The binder covered a two-part surface on a bacterial Roadblock/LAMTOR2 domain-containing protein: the exposed edge of a β-sheet and the helix beside it. In the starting design, an 81-residue minibinder, the fourth strand paired with that edge while the second helix lay against the target's helix.

Target sequence: MKDVLVNLNKEVGVKGSMIVTRDGVVVAQEILPPLNGDAVAAIASNSIQRVNASLRELGGNNFARYLFNSTYGKMIFTETGDAYLVVVLDKHINIDFTMLAVQSAARKIKNLGSMA

Starting binder: MSAADDRARIRARPNQITIIVAGFRITLERPPDDPDLLFIDIEDLGSSGPFDPQDPEDRRRWARAMRLLQRVMVRHARRLR

Folding the sequences together gives this model.
Amino acid sequence: MKDVLVNLNKEVGVKGSMIVTRDGVVVAQEILPPLNGDAVAAIASNSIQRVNASLRELGGNNFARYLFNSTYGKMIFTETGDAYLVVVLDKHINIDFTMLAVQSAARKIKNLGSMA
Amino acid sequence: MSAADDRARIRARPNQITIIVAGFRITLERPPDDPDLLFIDIEDLGSSGPFDPQDPEDRRRWARAMRLLQRVMVRHARRLR
Repeated sequence: MKDVLVNLNKEVGVKGSMIVTRDGVVVAQEILPPLNGDAVAAIASNSIQRVNASLRELGGNNFARYLFNSTYGKMIFTETGDAYLVVVLDKHINIDFTMLAVQSAARKIKNLGSMA
Repeated sequence: MSAADDRARIRARPNQITIIVAGFRITLERPPDDPDLLFIDIEDLGSSGPFDPQDPEDRRRWARAMRLLQRVMVRHARRLR
């Protein structure tokens, strides 16, 4: 899992990546300096918990991926089975190319979980 | 939009909902060429500085934005096509 995050972080505009459970628990993180990994994880955990609470009220999960675009930056959340891959991006990045890399990384993480 | 959220401003299209409320502009979009993706745009209309995750006030503003996002999703996400 760490290898997948480290390689993903080599993509242009990626500021860090992590794996977070549906309940918001961080199980792996590779957050690049100068970002503070614990602070970023708290933001990602809060965001996942709020989105999942919303989906429960709507009667289920309708989406496999979320792209947050904000005045504060960009985050991609994508399902890997039991958890989310969370990728933190530079605010100004064009995400089309990066989304392909994120989806590839998510498939690798999902396959590792199923082989264990 | 006047019910419980008298100050909310809502603009809806078949695949996009935009709501301006409490100093935020929140947009939900289902891109037609990627049906598994939910695009969530959050603009803090009152912010003039960079977000600092270590600043408790910035964390509180983000938490407030997430509560608004939840309300928007619950009330409006079924309309997205």

All structures and outcomes here were computed, and none was tested experimentally. Each step made one or two swaps in the binder and was compared with the baseline, the best design up to that point.

## Step 1: R30K/L38K

R30K/L38K was predicted to bind worse than the starting design. Binder loop residue R30 and strand residue L38 had both rested on target F63, and neither lysine did. K38 also lost target Y66 and a backbone hydrogen bond to target L67, and the binder shifted. A charged side chain probably suited this aromatic patch poorly.

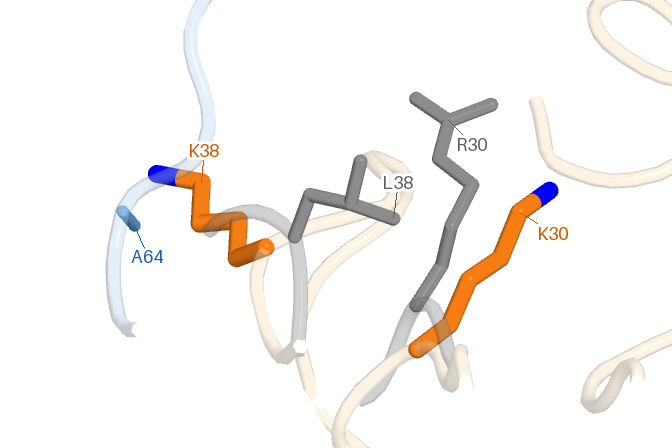
L38K and R30K near target A64, with the old binder laid onto the new pose, old side chains gray, new ones orange and target residues blue. Here and below, any dashes link polar atoms that lie close in one sampled model; the text goes by what most predictions agree on, which may be fewer bonds.

## Step 2: I40Y/Q54N

Predicted binding was also worse with I40Y/Q54N. On the binder strand, Y40 kept isoleucine's backbone bonds and contact with target F68, and reached target V51. In a binder loop, N54 hydrogen-bonded to the backbone of target P34 and N36. However, binder M66 and L69 lost touch with F68, perhaps because the bulky tyrosine crowded them away.

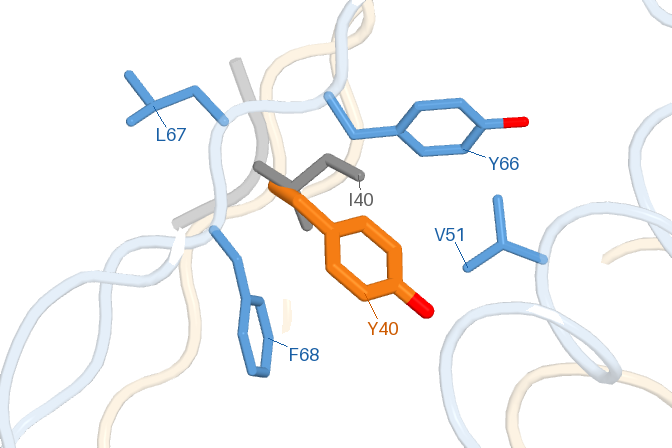
I40Y among target V51, Y66, L67 and F68.

## Step 3: F39N/E43D

F39N/E43D was predicted to bind about as well as the baseline. On the binder strand, N39 retained target L67 but not N69, D43 only grazed target T71, and D41 lost its hydrogen bond to N69. These contacts apparently contributed little.

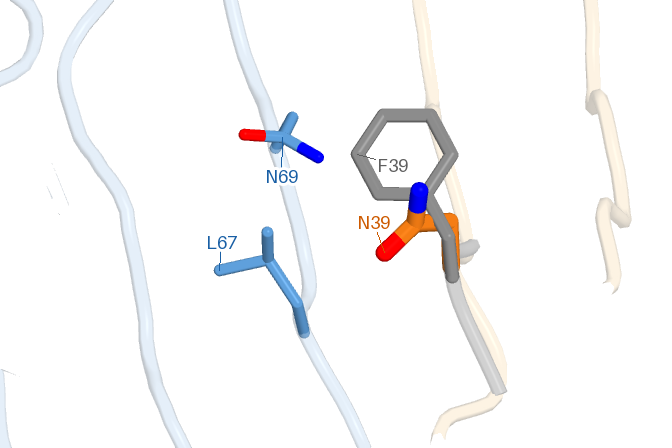
F39N beside target L67 and N69.

## Step 4: D41L/R78L

With D41L/R78L, the binder was predicted to bind worse. L41 traded the hydrogen bond to target N69 for packing against target S70. On the binder helix, L78 gave up arginine's contact with target L58, and V74 lost target S54 and E57. Since the N69 bond had vanished harmlessly in step 3, the helix losses may have mattered more.

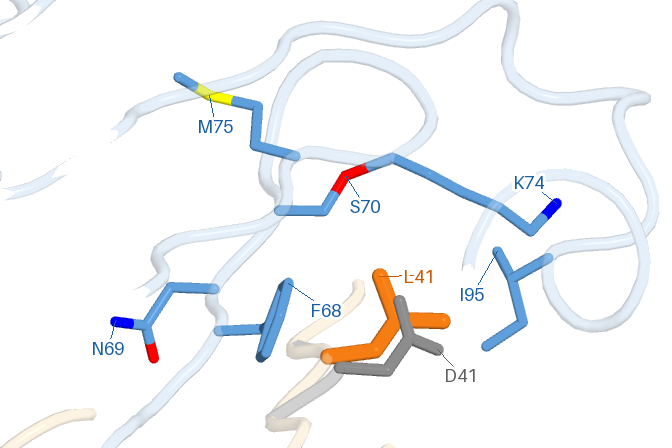
D41L near target F68, N69, S70 and K74, with the old binder laid onto the new pose.

## Step 5: L38V/D41A

L38V/D41A was predicted to bind worse, and its position on the target was uncertain. Both swaps shortened side chains on the pairing strand, where L38 had touched target F63 and Y66 and D41 had bonded to target N69. No reliable new contacts were available to explain the result.

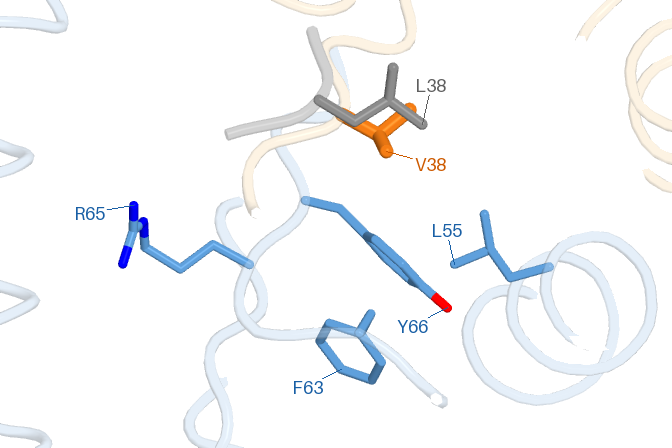
L38V with target L55, F63, R65 and Y66.

## Step 6: D44E

D44E left predicted binding essentially unchanged. At the end of the binder strand, aspartate had hydrogen-bonded to target Y72 and lain against it, whereas the longer glutamate merely brushed target T71. That bond therefore seemed dispensable.

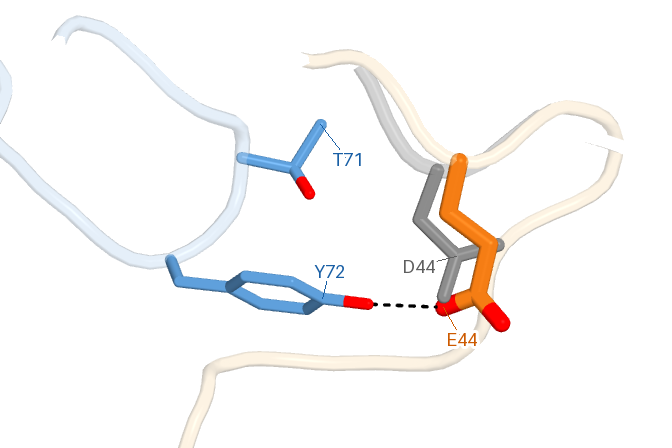
D44E beside target T71 and Y72.

## Step 7: L69F

L69F was predicted to bind better and became the baseline. On the binder helix, leucine had touched target F68, while phenylalanine sat against target V51. Binder L38 gained target L55 and binder I40 gained target Y66, although a few helix contacts disappeared. The larger ring plausibly filled out the hydrophobic core between the two proteins.

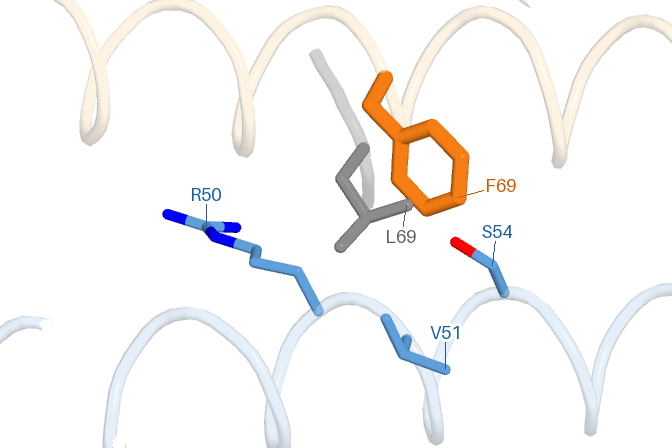
L69F near target R50, V51 and S54, with the old binder laid onto the new pose.

## Step 8: D34E/L38D

Added to the L69F baseline, D34E/L38D was predicted to bind far worse. Binder loop residue 34 lost its salt bridge to target R65. D38 still touched target L55 but left F63 and Y66, and its backbone bonded to target A64 instead of R65 and L67. Placing a carboxylate among hydrophobic residues was a likely cost, though either swap could have contributed.

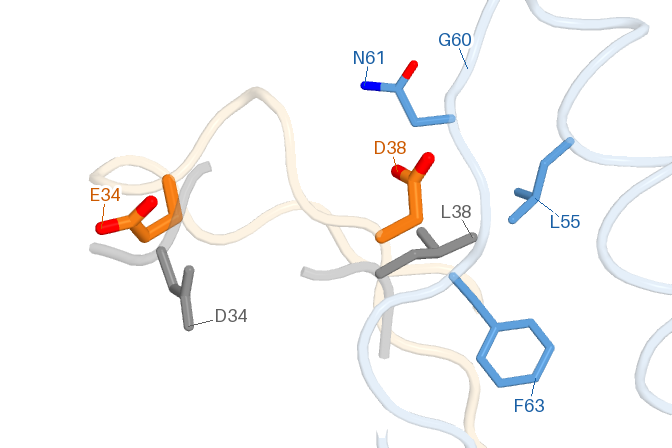
L38D and D34E with target L55, G60, N61 and F63, the old binder laid onto the new pose.

## Step 9: L37N

L37N alone made predicted binding far worse. This binder strand leucine had lain against target R65 and Y66. Asparagine kept R65 and even hydrogen-bonded to it, but lost Y66, while binder D36 and F39 each lost a packing contact. The new polar bond apparently could not replace leucine's nonpolar surface.

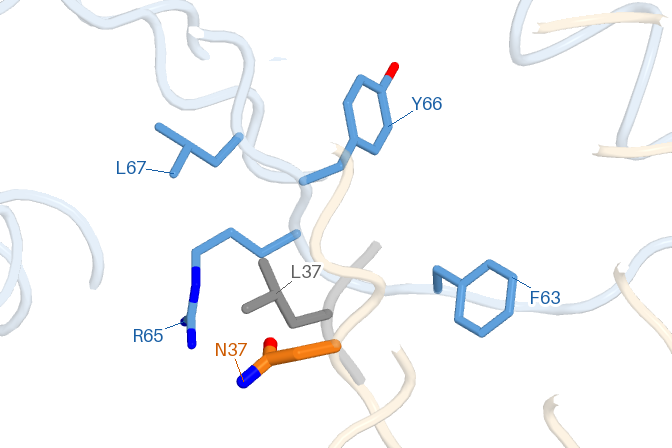
L37N among target F63, R65, Y66 and L67.

## Step 10: I40V/Q54I

The I40V/Q54I design was predicted to bind far worse. V40, one carbon smaller than isoleucine, kept its backbone bonds and target F68 but no longer reached Y66. I54 lay against the target loop without glutamine's hydrogen bonds to the backbone of P34 and N36. Looser core packing, the lost loop bonds or both could have been responsible.

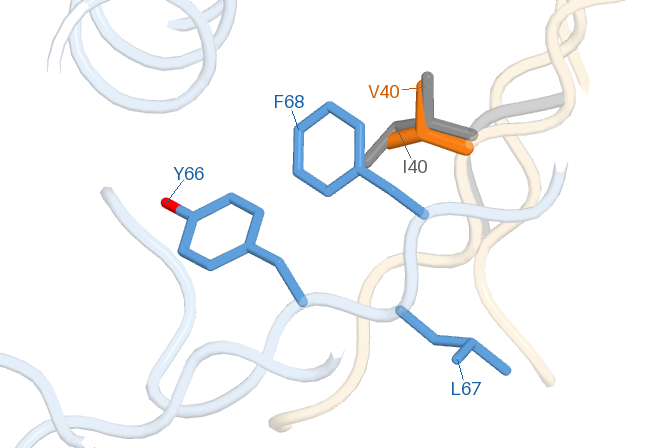
I40V beside target Y66, L67 and F68.

## Step 11: L38V/M73N

For L38V/M73N, predicted binding was far worse than the baseline's. V38 retained only target L55, losing F63, Y66 and both backbone bonds. On the binder helix, M73 had covered target S54 and L58, but N73 made no lasting contact. The binder shifted, perhaps because strand and helix both lost hydrophobic reach.

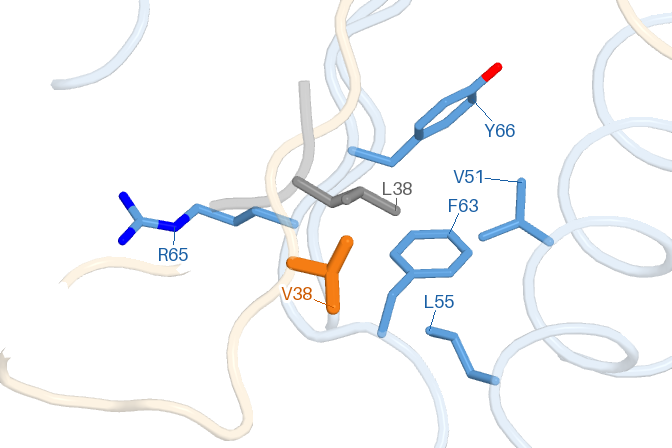
L38V with target V51, L55, F63, R65 and Y66.

## Step 12: L38I/F51M

L38I/F51M was predicted to bind far worse. I38 preserved leucine's contacts except for target L55. In the binder loop, M51 kept target Y72 but lost I43, and nearby Q54 lost target P34 and L35. Side-chain shape may have mattered, but these modest changes did not fully explain so large a drop.

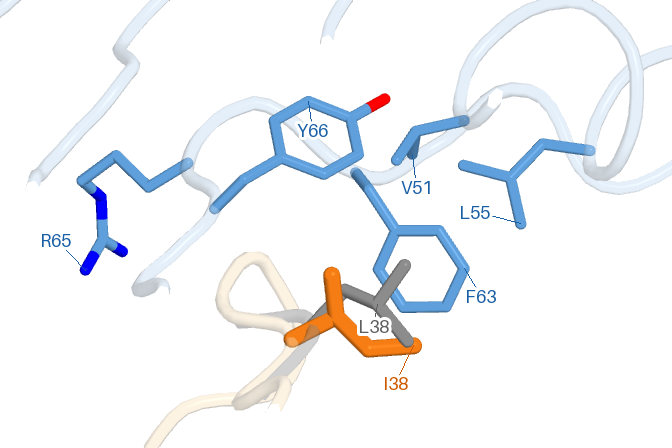
L38I with target V51, L55, F63, R65 and Y66.

## Step 13: I40D

On its own, I40D was predicted to bind far worse. Isoleucine had packed against target Y66 and F68 and made backbone bonds to L67 and N69. Aspartate held none of these, the binder moved, and binder D34 lost its salt bridge to target R65. Burying a charge against aromatic rings was probably too costly.

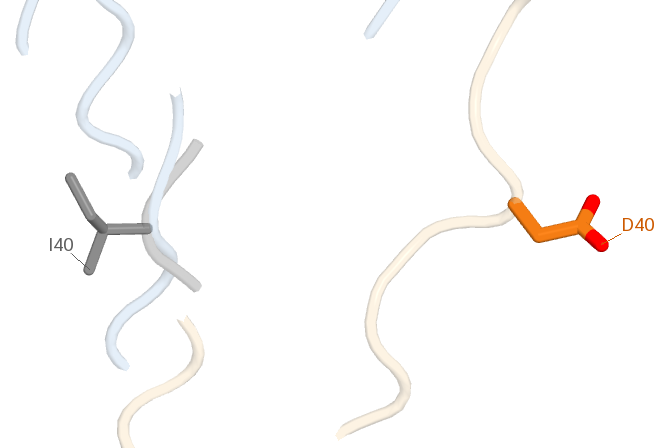
I40D, with the old binder laid onto the new pose and no target residue close enough to draw.

## Step 14: R81Q

Predicted binding became worse with R81Q. The binder's C-terminal arginine had formed a salt bridge with target E57 and a hydrogen bond to its backbone. Shorter, neutral glutamine hardly reached E57, suggesting that charge and length were useful here.

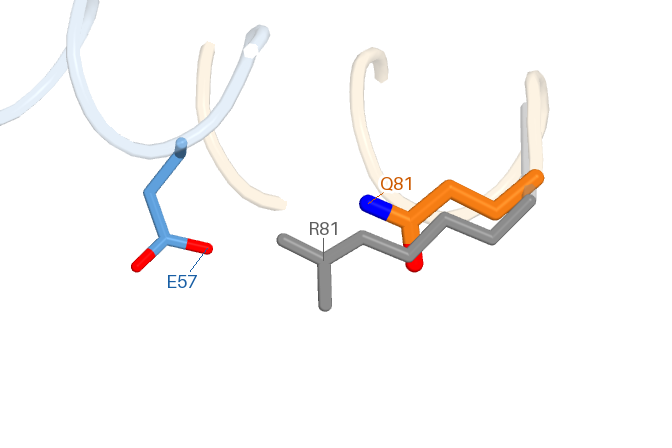
R81Q beside target E57.

## Step 15: P53I/A63F

P53I/A63F was predicted to bind better and, with L69F retained, became the new baseline. In the binder loop, P53 had touched target Y72, whereas I53 settled against target V40 and I43. On the binder helix, A63 had only skimmed target N46, but phenylalanine covered target A42, I43 and N46. Both swaps added nonpolar contact around I43, a likely source of the gain, though their shares could not be separated.

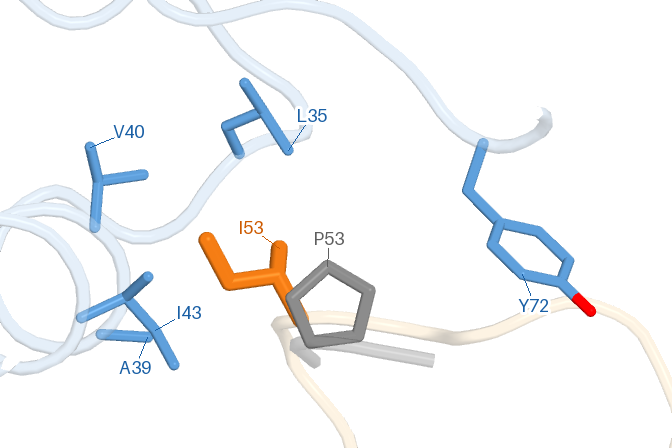
P53I near target L35, A39, V40, I43 and Y72.

## Step 16: Q54N/Q70E

Q54N/Q70E was predicted to bind about the same as the new baseline and was not kept. Binder N54 preserved the hydrogen bonds to target P34 and N36 but lost L35. On the binder helix, E70 turned a hydrogen bond with target R50 into a salt bridge, perhaps too exposed to water to add much. Asparagine's apparent tolerance here pointed toward I40Y as the problem in step 2.

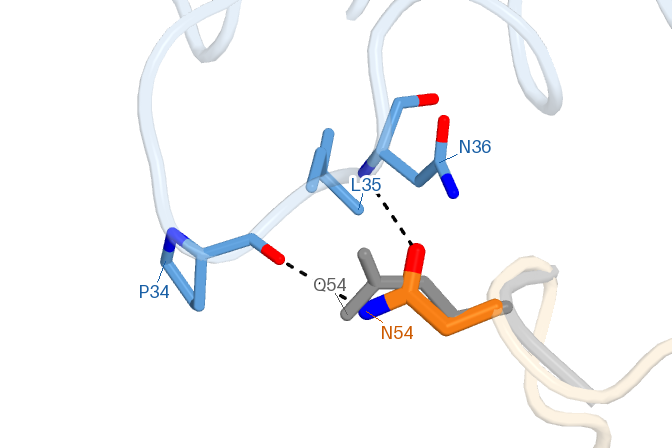
Q54N beside target P34, L35 and N36.

## What this target wants from a binder

The best design carried P53I/A63F/L69F. It had a confidently modelled interface and was predicted to bind far better than the start.

Final binder: MSAADDRARIRARPNQITIIVAGFRITLERPPDDPDLLFIDIEDLGSSGPFDIQDPEDRRRWFRAMRLFQRVMVRHARRLR

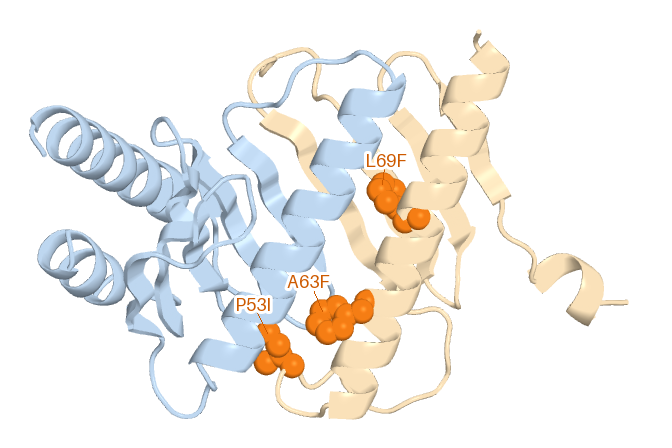
The whole final complex, with the target pale blue, the binder pale orange and side chains that differ from the start as orange spheres.

The predictions favored a binder strand paired with the backbone of target R65, L67 and N69, carrying well-fitted hydrophobic side chains at 37, 38 and 40 against target L55, F63, Y66 and F68. Single swaps supported L37 and I40 directly. Every replacement of L38 also fared worse, though always alongside another swap.

Along the target helix, they favored larger nonpolar groups: binder F69 against target V51, and binder I53 and F63 together around target I43. Arginine was preferred to glutamine at binder 81, near target E57. Less certainly, an amide at binder 54 suited the target loop, and binder D34, F51 and M73 looked worth keeping.

Binder positions 39, 43, 44 and 70 tolerated the swaps tried. The predictions argued against polar or charged residues on the strand's hydrophobic positions, against resizing those side chains, and against trading nonpolar packing there for a new hydrogen bond.